Mutating an antibody against ribosomal protein uS9

The surface this antibody covers on uS9, a protein of the small ribosomal subunit, is made of a helical stretch, the charged loop that follows it, and parts of a neighboring helix and loop. The binder is an Fv, with heavy chain (HC) and light chain (LC) variable domains. All structures here are modeled and every binding effect is a prediction drawn from them, with nothing measured.

Target: MAENQYYGTGRRKSSAARVFIKPGNGKIVINQRSLEQYFGRETARMVVRQPLELVDMVEKLDLYITVKGGGISGQAGAIRHGITRALMEYDESLRGELRKAGFVTRDARQVERKKVGLRKARRRPQFSKR

Starting binder: VH: EVKLVESGGGLVKPGGSLKLSCAASGFTVSNYRMSWIRQTPEKRLEWVATISRWLGLTYYPDSVKGRFTISKDNARNTLYLQMSSLRSGDTALYYCTRSREGLNALDVWGQGTTVTVSS VL: DVLMTQTPLSLPVSLGDQASISCRSSQSSQNGNLNNFLEWYLQKPGQSPKLLIYKVSNRFSGVPDRFSGSGSGTDFTLKISRVEAEDLGVYYCFQSFRATKTFGSGTKLEIK

Predicted complex (target, then binder):
Amino acid sequence: MAENQYYGTGRRKSSAARVFIKPGNGKIVINQRSLEQYFGRETARMVVRQPLELVDMVEKLDLYITVKGGGISGQAGAIRHGITRALMEYDESLRGELRKAGFVTRDARQVERKKVGLRKARRRPQFSKR
Amino acid sequence: EVKLVESGGGLVKPGGSLKLSCAASGFTVSNYRMSWIRQTPEKRLEWVATISRWLGLTYYPDSVKGRFTISKDNARNTLYLQMSSLRSGDTALYYCTRSREGLNALDVWGQGTTVTVSS
Amino acid sequence: DVLMTQTPLSLPVSLGDQASISCRSSQSSQNGNLNNFLEWYLQKPGQSPKLLIYKVSNRFSGVPDRFSGSGSGTDFTLKISRVEAEDLGVYYCFQSFRATKTFGSGTKLEIK
């Protein structure tokens, strides 16, 4: 059976991340390096792991991530945001827990508030649907 | 040799409290997701608690949430289960378990410690 | 949450028979991939449960090849091609959805 790949983007400060997830064994690759090779700082690695541990998916998914711009904390936050959005694409029932923990927010921009009289608009389409 | 040894079980009255311990050898508990599983007198297996590897997040089924607390002491390499407000339905053999890194399965089980809740 | 229904609850066999145990989940994920973390455990008399199969069909280290797991979606099967005396005991399926983890009711494999 072919396995799907699920996608999410994230932003924090000047950092942008693209996150692809698929079923796996807990592999995390960032810009072609392991999580430990890419982030030497433990706090950044923990930020990346937060949404996965929250929903108990650390050892169930492989993640392939590209990130650019900003510094270490911005990149880790962008990645967390992207992981969170990819997780919701993978399984929508995860949304409540992820939102309660504050991982769903896209606070760096208040773009949806600028539109008077409109419901919240999604900024990015979902890419992993078949 | 990888091993888990539970202790602290016993007879307790309803409403009582009890703290179970699980001593680990051959590995470091802080490096693994750890869980408590119990087996009822009817031989059903029930998940009771999990503590996550990296962030120490804790998870419980509704049947024990608010009454049971899983924790670990990395210095003593020991996992704990603090139980309170015990009910007759909590009577079981309590197993300490480890999830193997990268496998997401319970690959090491202790021998269990018996908790009996009886008036 | 997820309920795991095992059938049969008791399975009497003769040595050398094939045995088949079913496990059915009350819930599937949108894409079915979460159900791929289905495990089988064997508890022999007087022992703790032991891992047999992980991720539906992968045998754990030291598990004989007469054990095989299969299934997808909500329906899973453990098969034993030629039952031996050491295979007797209670078999449990187990599925972990997010932070919710559920064992099946158990199937006792015993001699006729």
């Amino acid at each position: 059976m072919a396995e799907n790949q699920y996608y999410g983007t994230g932003r924090r400060k000047s950092s942008a991340a693209r996150v692809f997830i698929k079923p796996g064994n807990g592999k995390i690759v960032i810009n072609q390096r392991s999580l430990e090779q890419y982030f030497g700082r433990e706090t950044a690695r923990m930020v990346v792991r937060q949404p996965l541990e929250l929903v108990d998916m650390v050892e169930k998914l492989d993640l392939y991530i590209t990130v650019k711009g900003g510094g270490i904390s911005g990149q880790a936050g962008a990645i967390r945001h992207g992981i969170t959005r990819a997780l919701m694409e993978y399984d929508e029932s995860l949304r409540g827990e992820l939102r309660k923990a504050g991982f769903v927010t896209r606070d760096a921009r208040q773009v949806e508030r600028k539109k008077v009289g409109l419901r919240k608009a999604r900024r990015r389409p979902q890419f992993s649907k078949r | 040799e990888v091993k888990l040894v539970e202790s602290g079980g016993g007879l307790v009255k309803p409403g009582g409290s009890l703290k179970l311990s699980c001593a680990a050898s051959g590995f470091t508990v802080s490096n693994y997701r750890m869980s408590w599983i119990r087996q009822t007198p009817e031989k059903r297996l029930e998940w009771v608690a999990t503590i996550s590897r990296w962030l120490g997040l804790t998870y419980y089924p509704d049947s024990v949430k608010g009454r049971f607390t899983i924790s670990k002491d990395n210095a003593r390499n020991t996992l704990y289960l603090q139980m309170s407000s015990l009910r007759s339905g909590d009577t079981a053999l309590y197993y300490c378990t480890r999830s193997r890194e990268g496998l997401n399965a319970l690959d090491v089980w202790g021998q269990g410690t018996t908790v009996t809740v009886s008036s | 949450d997820v309920l795991m229904t095992q059938t049969p609850l008791s399975l009497p066999v003769s040595l050398g028979d094939q045995a088949s145990i079913s496990c059915r989940s009350s819930q599937s994920s949108q894409n079915g991939n979460l159900n791929n973390f289905l495990e089988w455990y064997l508890q022999k008399p007087g022992q703790s449960p032991k891992l047999l199969i992980y991720k539906v069909s992968n045998r754990f280290s030291g598990v004989p090849d007469r054990f095989s797991g299969s299934g997808s979606g909500t329906d899973f099967t453990l098969k034993i091609s030629r039952v031996e005396a050491e295979d007797l005991g209670v078999y449990y399926c187990f599925q972990s959805f997010r932070a919710t983890k559920t064992f099946g009711s158990g199937t006792k494999l015993e001699i006729k």

Numbering runs sequentially along each chain, without an antibody numbering scheme. Binder residues carry HC or LC, and unlabeled residues belong to the target. Each round mutates the current lead, initially the starting binder, and is compared with it.

HC R33W is expected to lower affinity sharply. HC Arg33, in CDR-H1, forms a salt bridge with Asp56, whereas the tryptophan variant cannot be placed on the target with confidence. A bulky, neutral ring is probably a poor substitute for a positive charge beside this acidic loop. The arginine stays.

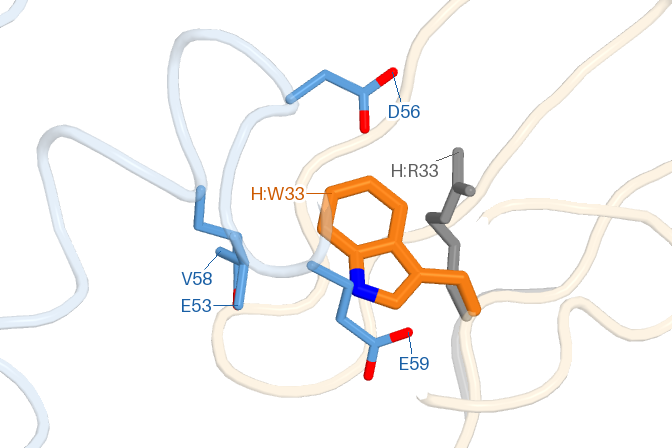
HC R33W near Glu53, Asp56, Val58 and Glu59, with the old side chain in gray, the new one in orange and target residues in blue. The close-ups each come from a single predicted structure, whose polar contacts are dashed; the text follows the consensus of the predictions, so the two can differ.

The HC L57I variant shows improved predicted binding and becomes the current lead. In CDR-H2, HC Leu57 rests against Glu53 and Leu54, while isoleucine touches only Glu53 in this model. HC Ser52 gains packing on Glu53, and LC Asn33 loses its contact with Tyr90. Isoleucine branches closer to the backbone and may steady the loop, but the contacts give no clear explanation.

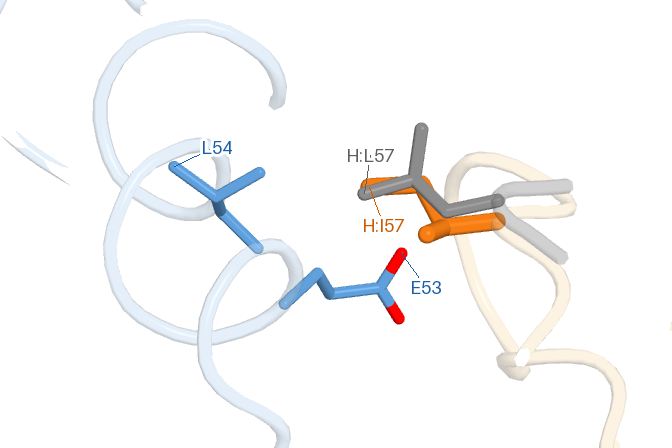
HC L57I beside Glu53 and Leu54.

Next comes LC N35M/R98F, and the resulting binder is predicted to be about as tight as the current lead. LC Asn35 in CDR-L1 gives up a hydrogen bond to Tyr90. LC Arg98 in CDR-L3 gives up packing on Val55 and Leu94, a hydrogen bond to Ser93 and a salt bridge with Glu97. Neither replacement keeps a steady contact, though the LC Phe97 backbone gains a hydrogen bond to Lys60. The lost interactions may be worth less than they appear. Neither mutation is kept.

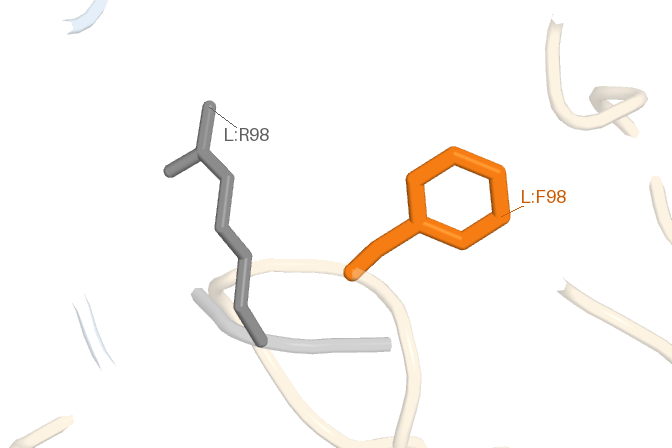
LC R98F, with the old binder overlaid on the new pose and no target residue near enough to draw.

Predicted affinity following LC G32K/N33G turns out higher, and both mutations join the current lead. Neither original CDR-L1 residue holds a steady contact. Nor does LC Lys32 in this model, and LC Gly33 only grazes Pro23 and Tyr90, while a few contacts elsewhere disappear. Moving the flexible glycine along by one position could let the loop settle differently, but the contacts do not account for the gain, and neither mutation can be credited alone.

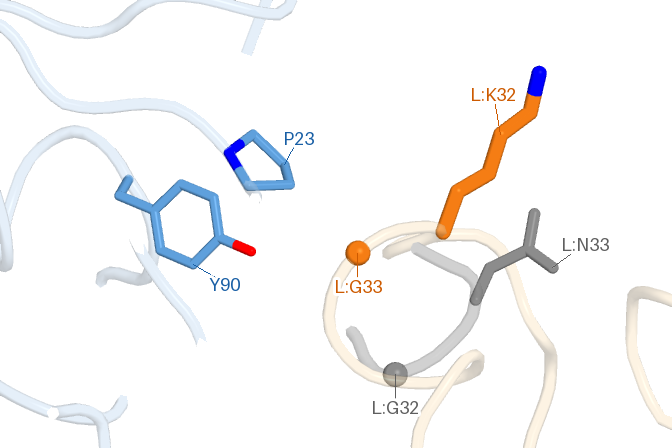
LC G32K/N33G near Pro23 and Tyr90, with the old binder overlaid on the new pose.

LC L34F is expected to leave affinity essentially intact. LC Leu34, also in CDR-L1, lies against Met57, Lys60 and Tyr90, and phenylalanine retains only Tyr90. The larger ring may make up against that aromatic neighbor what it loses elsewhere. Leucine remains.

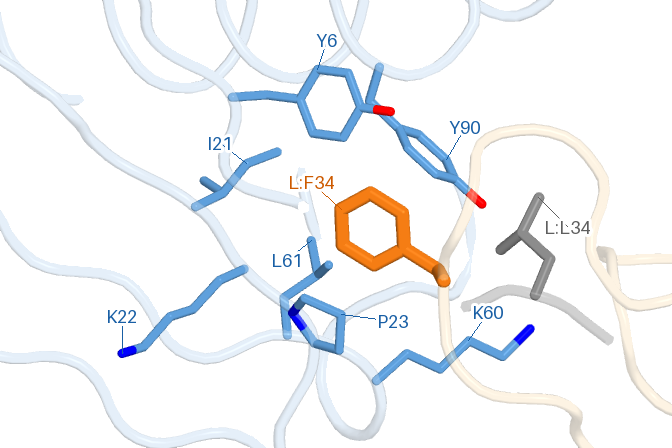
LC L34F among residues including Pro23, Lys60 and Tyr90, with the old binder overlaid on the new pose.

The HC S52Q/G102F variant shows greatly reduced predicted binding and is dropped. HC Ser52 in CDR-H2 hydrogen bonds to Glu53; the longer glutamine still touches Glu53 but bonds to Asp56 instead. In CDR-H3, HC Gly102 merely brushes Asn25 and Glu59, while phenylalanine packs against Asn25. Despite new contacts elsewhere, the HC Arg53 backbone loses its hydrogen bond to Glu53. A weakened hold on that glutamate is a plausible cause, although either enlarged residue could be responsible.

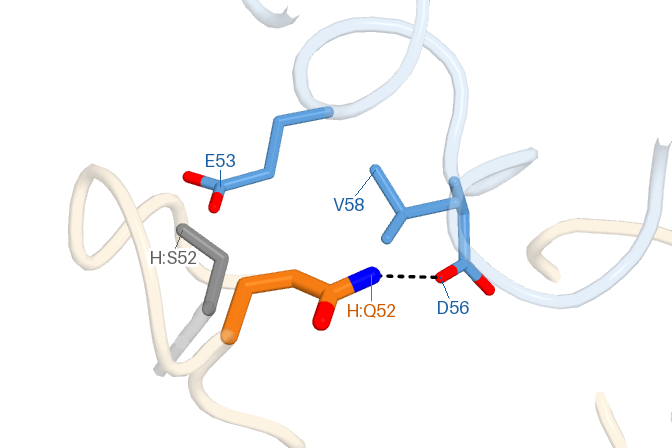
HC S52Q beside Glu53, Asp56 and Val58.

With HC R33K, the binder is predicted to be tighter than the current lead and takes its place. Arginine pairs with Asp56 alone, whereas lysine forms salt bridges with both Asp56 and Glu59. HC Trp54 also picks up packing on Met46. The compact charged tip of lysine seems better placed to serve two carboxylates at once.

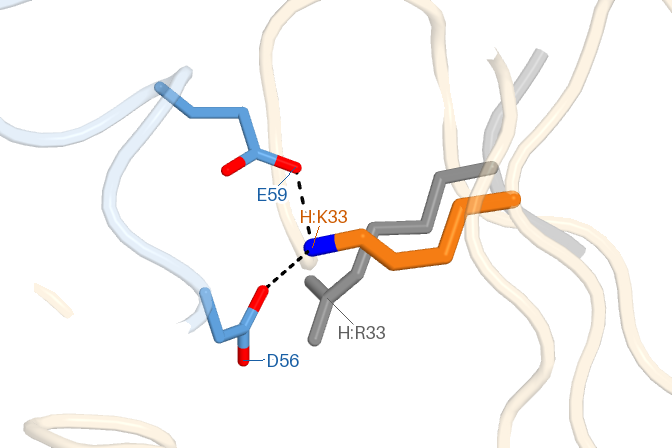
HC R33K beside Asp56 and Glu59.

Predicted affinity following the reversion HC I57L turns out lower, so isoleucine stays. Both side chains now pack on Glu53 and Leu54, leaving the difference unexplained by contacts. Still, the same preference has appeared in two backgrounds, which suggests that side-chain shape matters here.

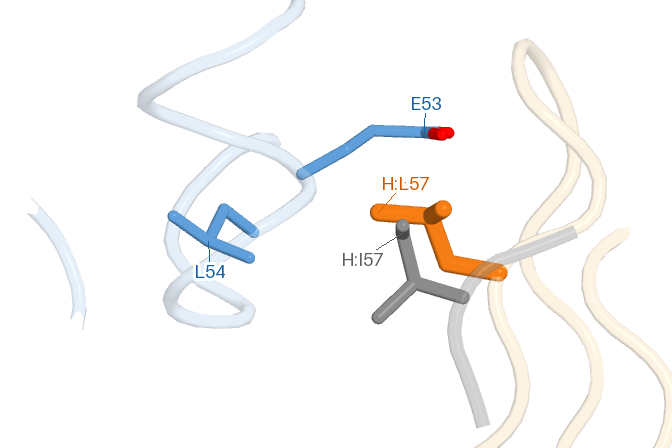
HC I57L beside Glu53 and Leu54.

HC L55N together with LC R98H is expected to lower affinity substantially, and the pair is discarded. HC Leu55 in CDR-H2 covers Met46, Gln50 and Glu53 along the helix. Asparagine adds hydrogen bonds to Glu53 and the Met46 backbone but keeps packing only on Glu53. Nearby, HC Arg53 loses its backbone bond to Glu53 and HC Trp54 loses Met46. LC Arg98, which in the current lead bonds to Lys60, Asp91 and Ser93, becomes a histidine that scarcely reaches Lys60. Since replacing that arginine was tolerated earlier, the lost hydrophobic cover on the helix is the likelier cause, though this round cannot separate them.

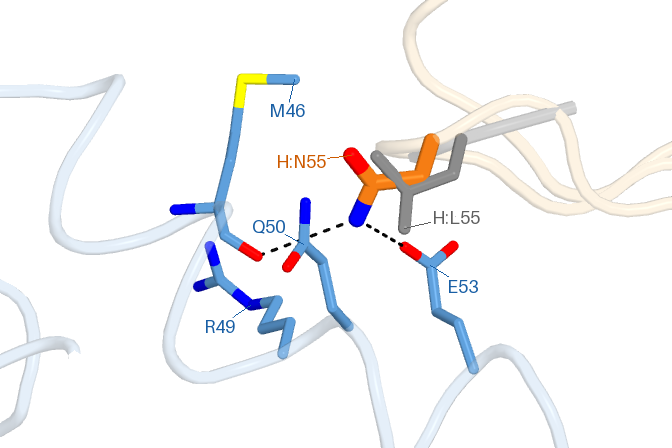
HC L55N near Met46, Arg49, Gln50 and Glu53.

The LC K32R variant shows roughly unchanged predicted binding. In the current lead, LC Lys32 now packs on Tyr90 and hydrogen bonds to it through its own backbone. Arginine keeps both contacts and adds a bond to the Tyr90 backbone. The two long, basic side chains appear interchangeable, and lysine is retained.

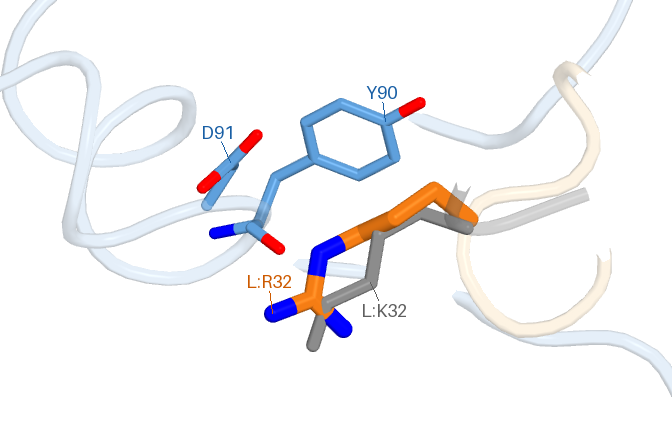
LC K32R beside Tyr90 and Asp91.

HC Y59I yields a binder predicted to be about as tight as the current lead. HC Tyr59 in CDR-H2 hydrogen bonds to the Glu53 backbone and leans on Asp56. Isoleucine keeps only the Asp56 packing, while LC Leu34 gains contact with Tyr90. The tyrosine's hydrogen bond looks dispensable, but with nothing gained, the mutation is not adopted.

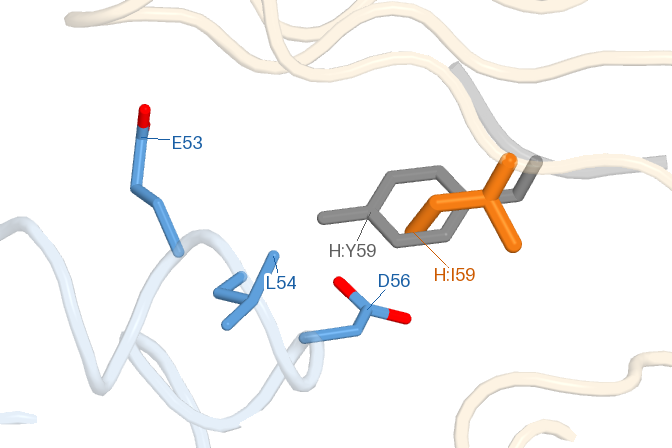
HC Y59I near Glu53, Leu54 and Asp56.

Predicted affinity following HC K33S turns out lower. Serine is short and uncharged, so both salt bridges, to Asp56 and Glu59, vanish with no steady contact in their place. A new bond from the HC Gly102 backbone to Glu59 apparently cannot compensate. Together with the tryptophan result, this points to a need for positive charge here, and lysine stays.

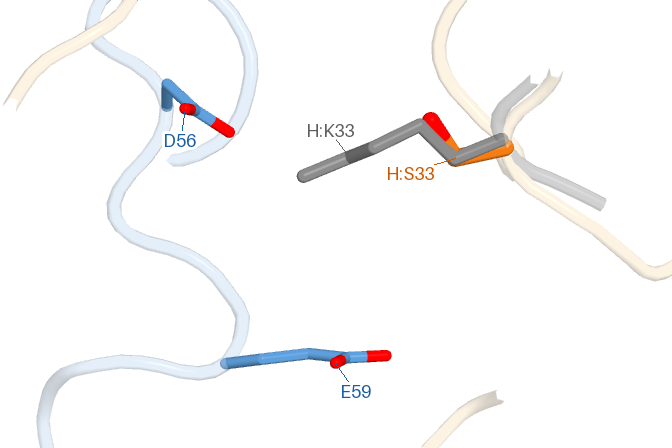
HC K33S beside Asp56 and Glu59.

HC Y59R is expected to leave affinity about where it is. Arginine preserves the Asp56 packing, trades the bond to the Glu53 backbone for one to the Leu54 backbone, and adds a salt bridge with Glu97. Meanwhile HC Leu55 loses contact with Met46. All three residues tried here touch Asp56, and their polar extras seem to matter little. Tyrosine is kept.

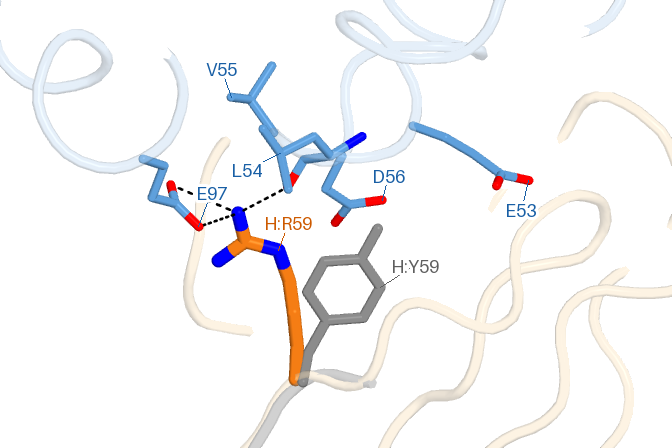
HC Y59R near Glu53, Leu54, Asp56 and Glu97.

The HC N104R variant shows much weaker predicted binding and is set aside. HC Asn104 in CDR-H3 only skims Glu59 and Lys60. Arginine presses against both without forming a salt bridge. LC Leu34 shifts from Met57 and Lys60 to Tyr90, and the LC Arg98 backbone loses its bond to Lys60. A long, positive side chain probably crowds or repels Lys60, disturbing the light chain's hold on it.

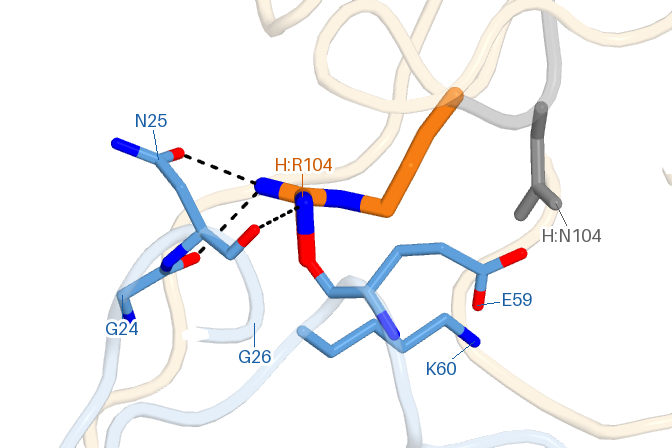
HC N104R near Asn25, Glu59 and Lys60.

With LC L34I, the binder is predicted to be about as tight as the current lead. Isoleucine keeps leucine's contacts with Met57 and Lys60 and adds Pro23 and Tyr90, while HC Trp54 loses Met46. As with phenylalanine, the site seems to accept another hydrophobic shape without rewarding it, so leucine stays.

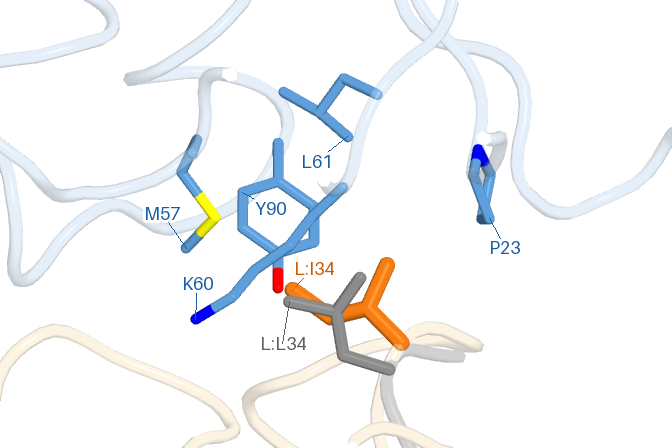
LC L34I among Pro23, Met57, Lys60, Leu61 and Tyr90.

The best design overall carries HC R33K/L57I and LC G32K/N33G. It is predicted to bind far better than the starting antibody, with a confidently modeled interface.

Final binder: VH: EVKLVESGGGLVKPGGSLKLSCAASGFTVSNYKMSWIRQTPEKRLEWVATISRWLGITYYPDSVKGRFTISKDNARNTLYLQMSSLRSGDTALYYCTRSREGLNALDVWGQGTTVTVSS VL: DVLMTQTPLSLPVSLGDQASISCRSSQSSQNKGLNNFLEWYLQKPGQSPKLLIYKVSNRFSGVPDRFSGSGSGTDFTLKISRVEAEDLGVYYCFQSFRATKTFGSGTKLEIK

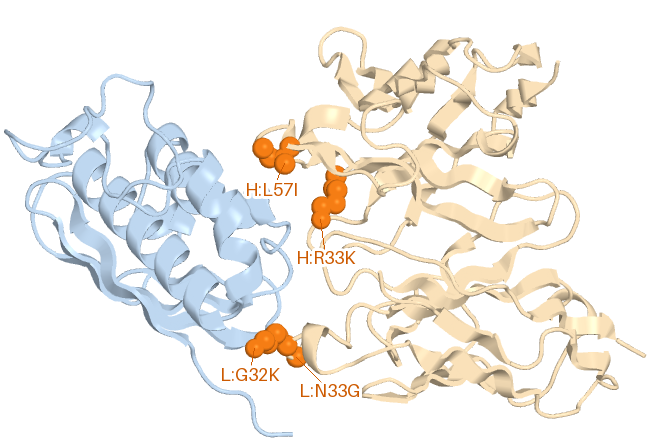
The whole final complex, with the target in pale blue, the binder in pale orange and side chains that differ from the start as orange spheres.

The predictions favor a binder that holds this target at three places. At the acidic loop, HC position 33 needs a positive charge, preferably lysine bridging Asp56 and Glu59, with LC Lys101 also pairing with Asp56. On the helix, the favored designs surround Glu53 with hydrogen bonds from the small HC Ser52 and the backbone of HC residues 53 to 55. HC Trp54 and HC Leu55 supply hydrophobic cover around Met46, and isoleucine is preferred to leucine at HC 57. At Lys60, backbone bonds from LC residues 96 to 98 combine with packing from LC Leu34 and LC Phe37. Alongside, the LC Lys32 and LC Gly33 pair is favored near Tyr90.

There is latitude at HC 59, for lysine or arginine at LC 32, and among hydrophobic residues at LC 34. The models argue against a neutral residue at HC 33 and against arginine at HC 104. They also urge caution over enlarging HC 52 and HC 102 or making HC 55 polar, though those mutations were only tested in pairs. Added contacts alone are a poor guide, especially when they come at the expense of the existing hold on Glu53 or Lys60.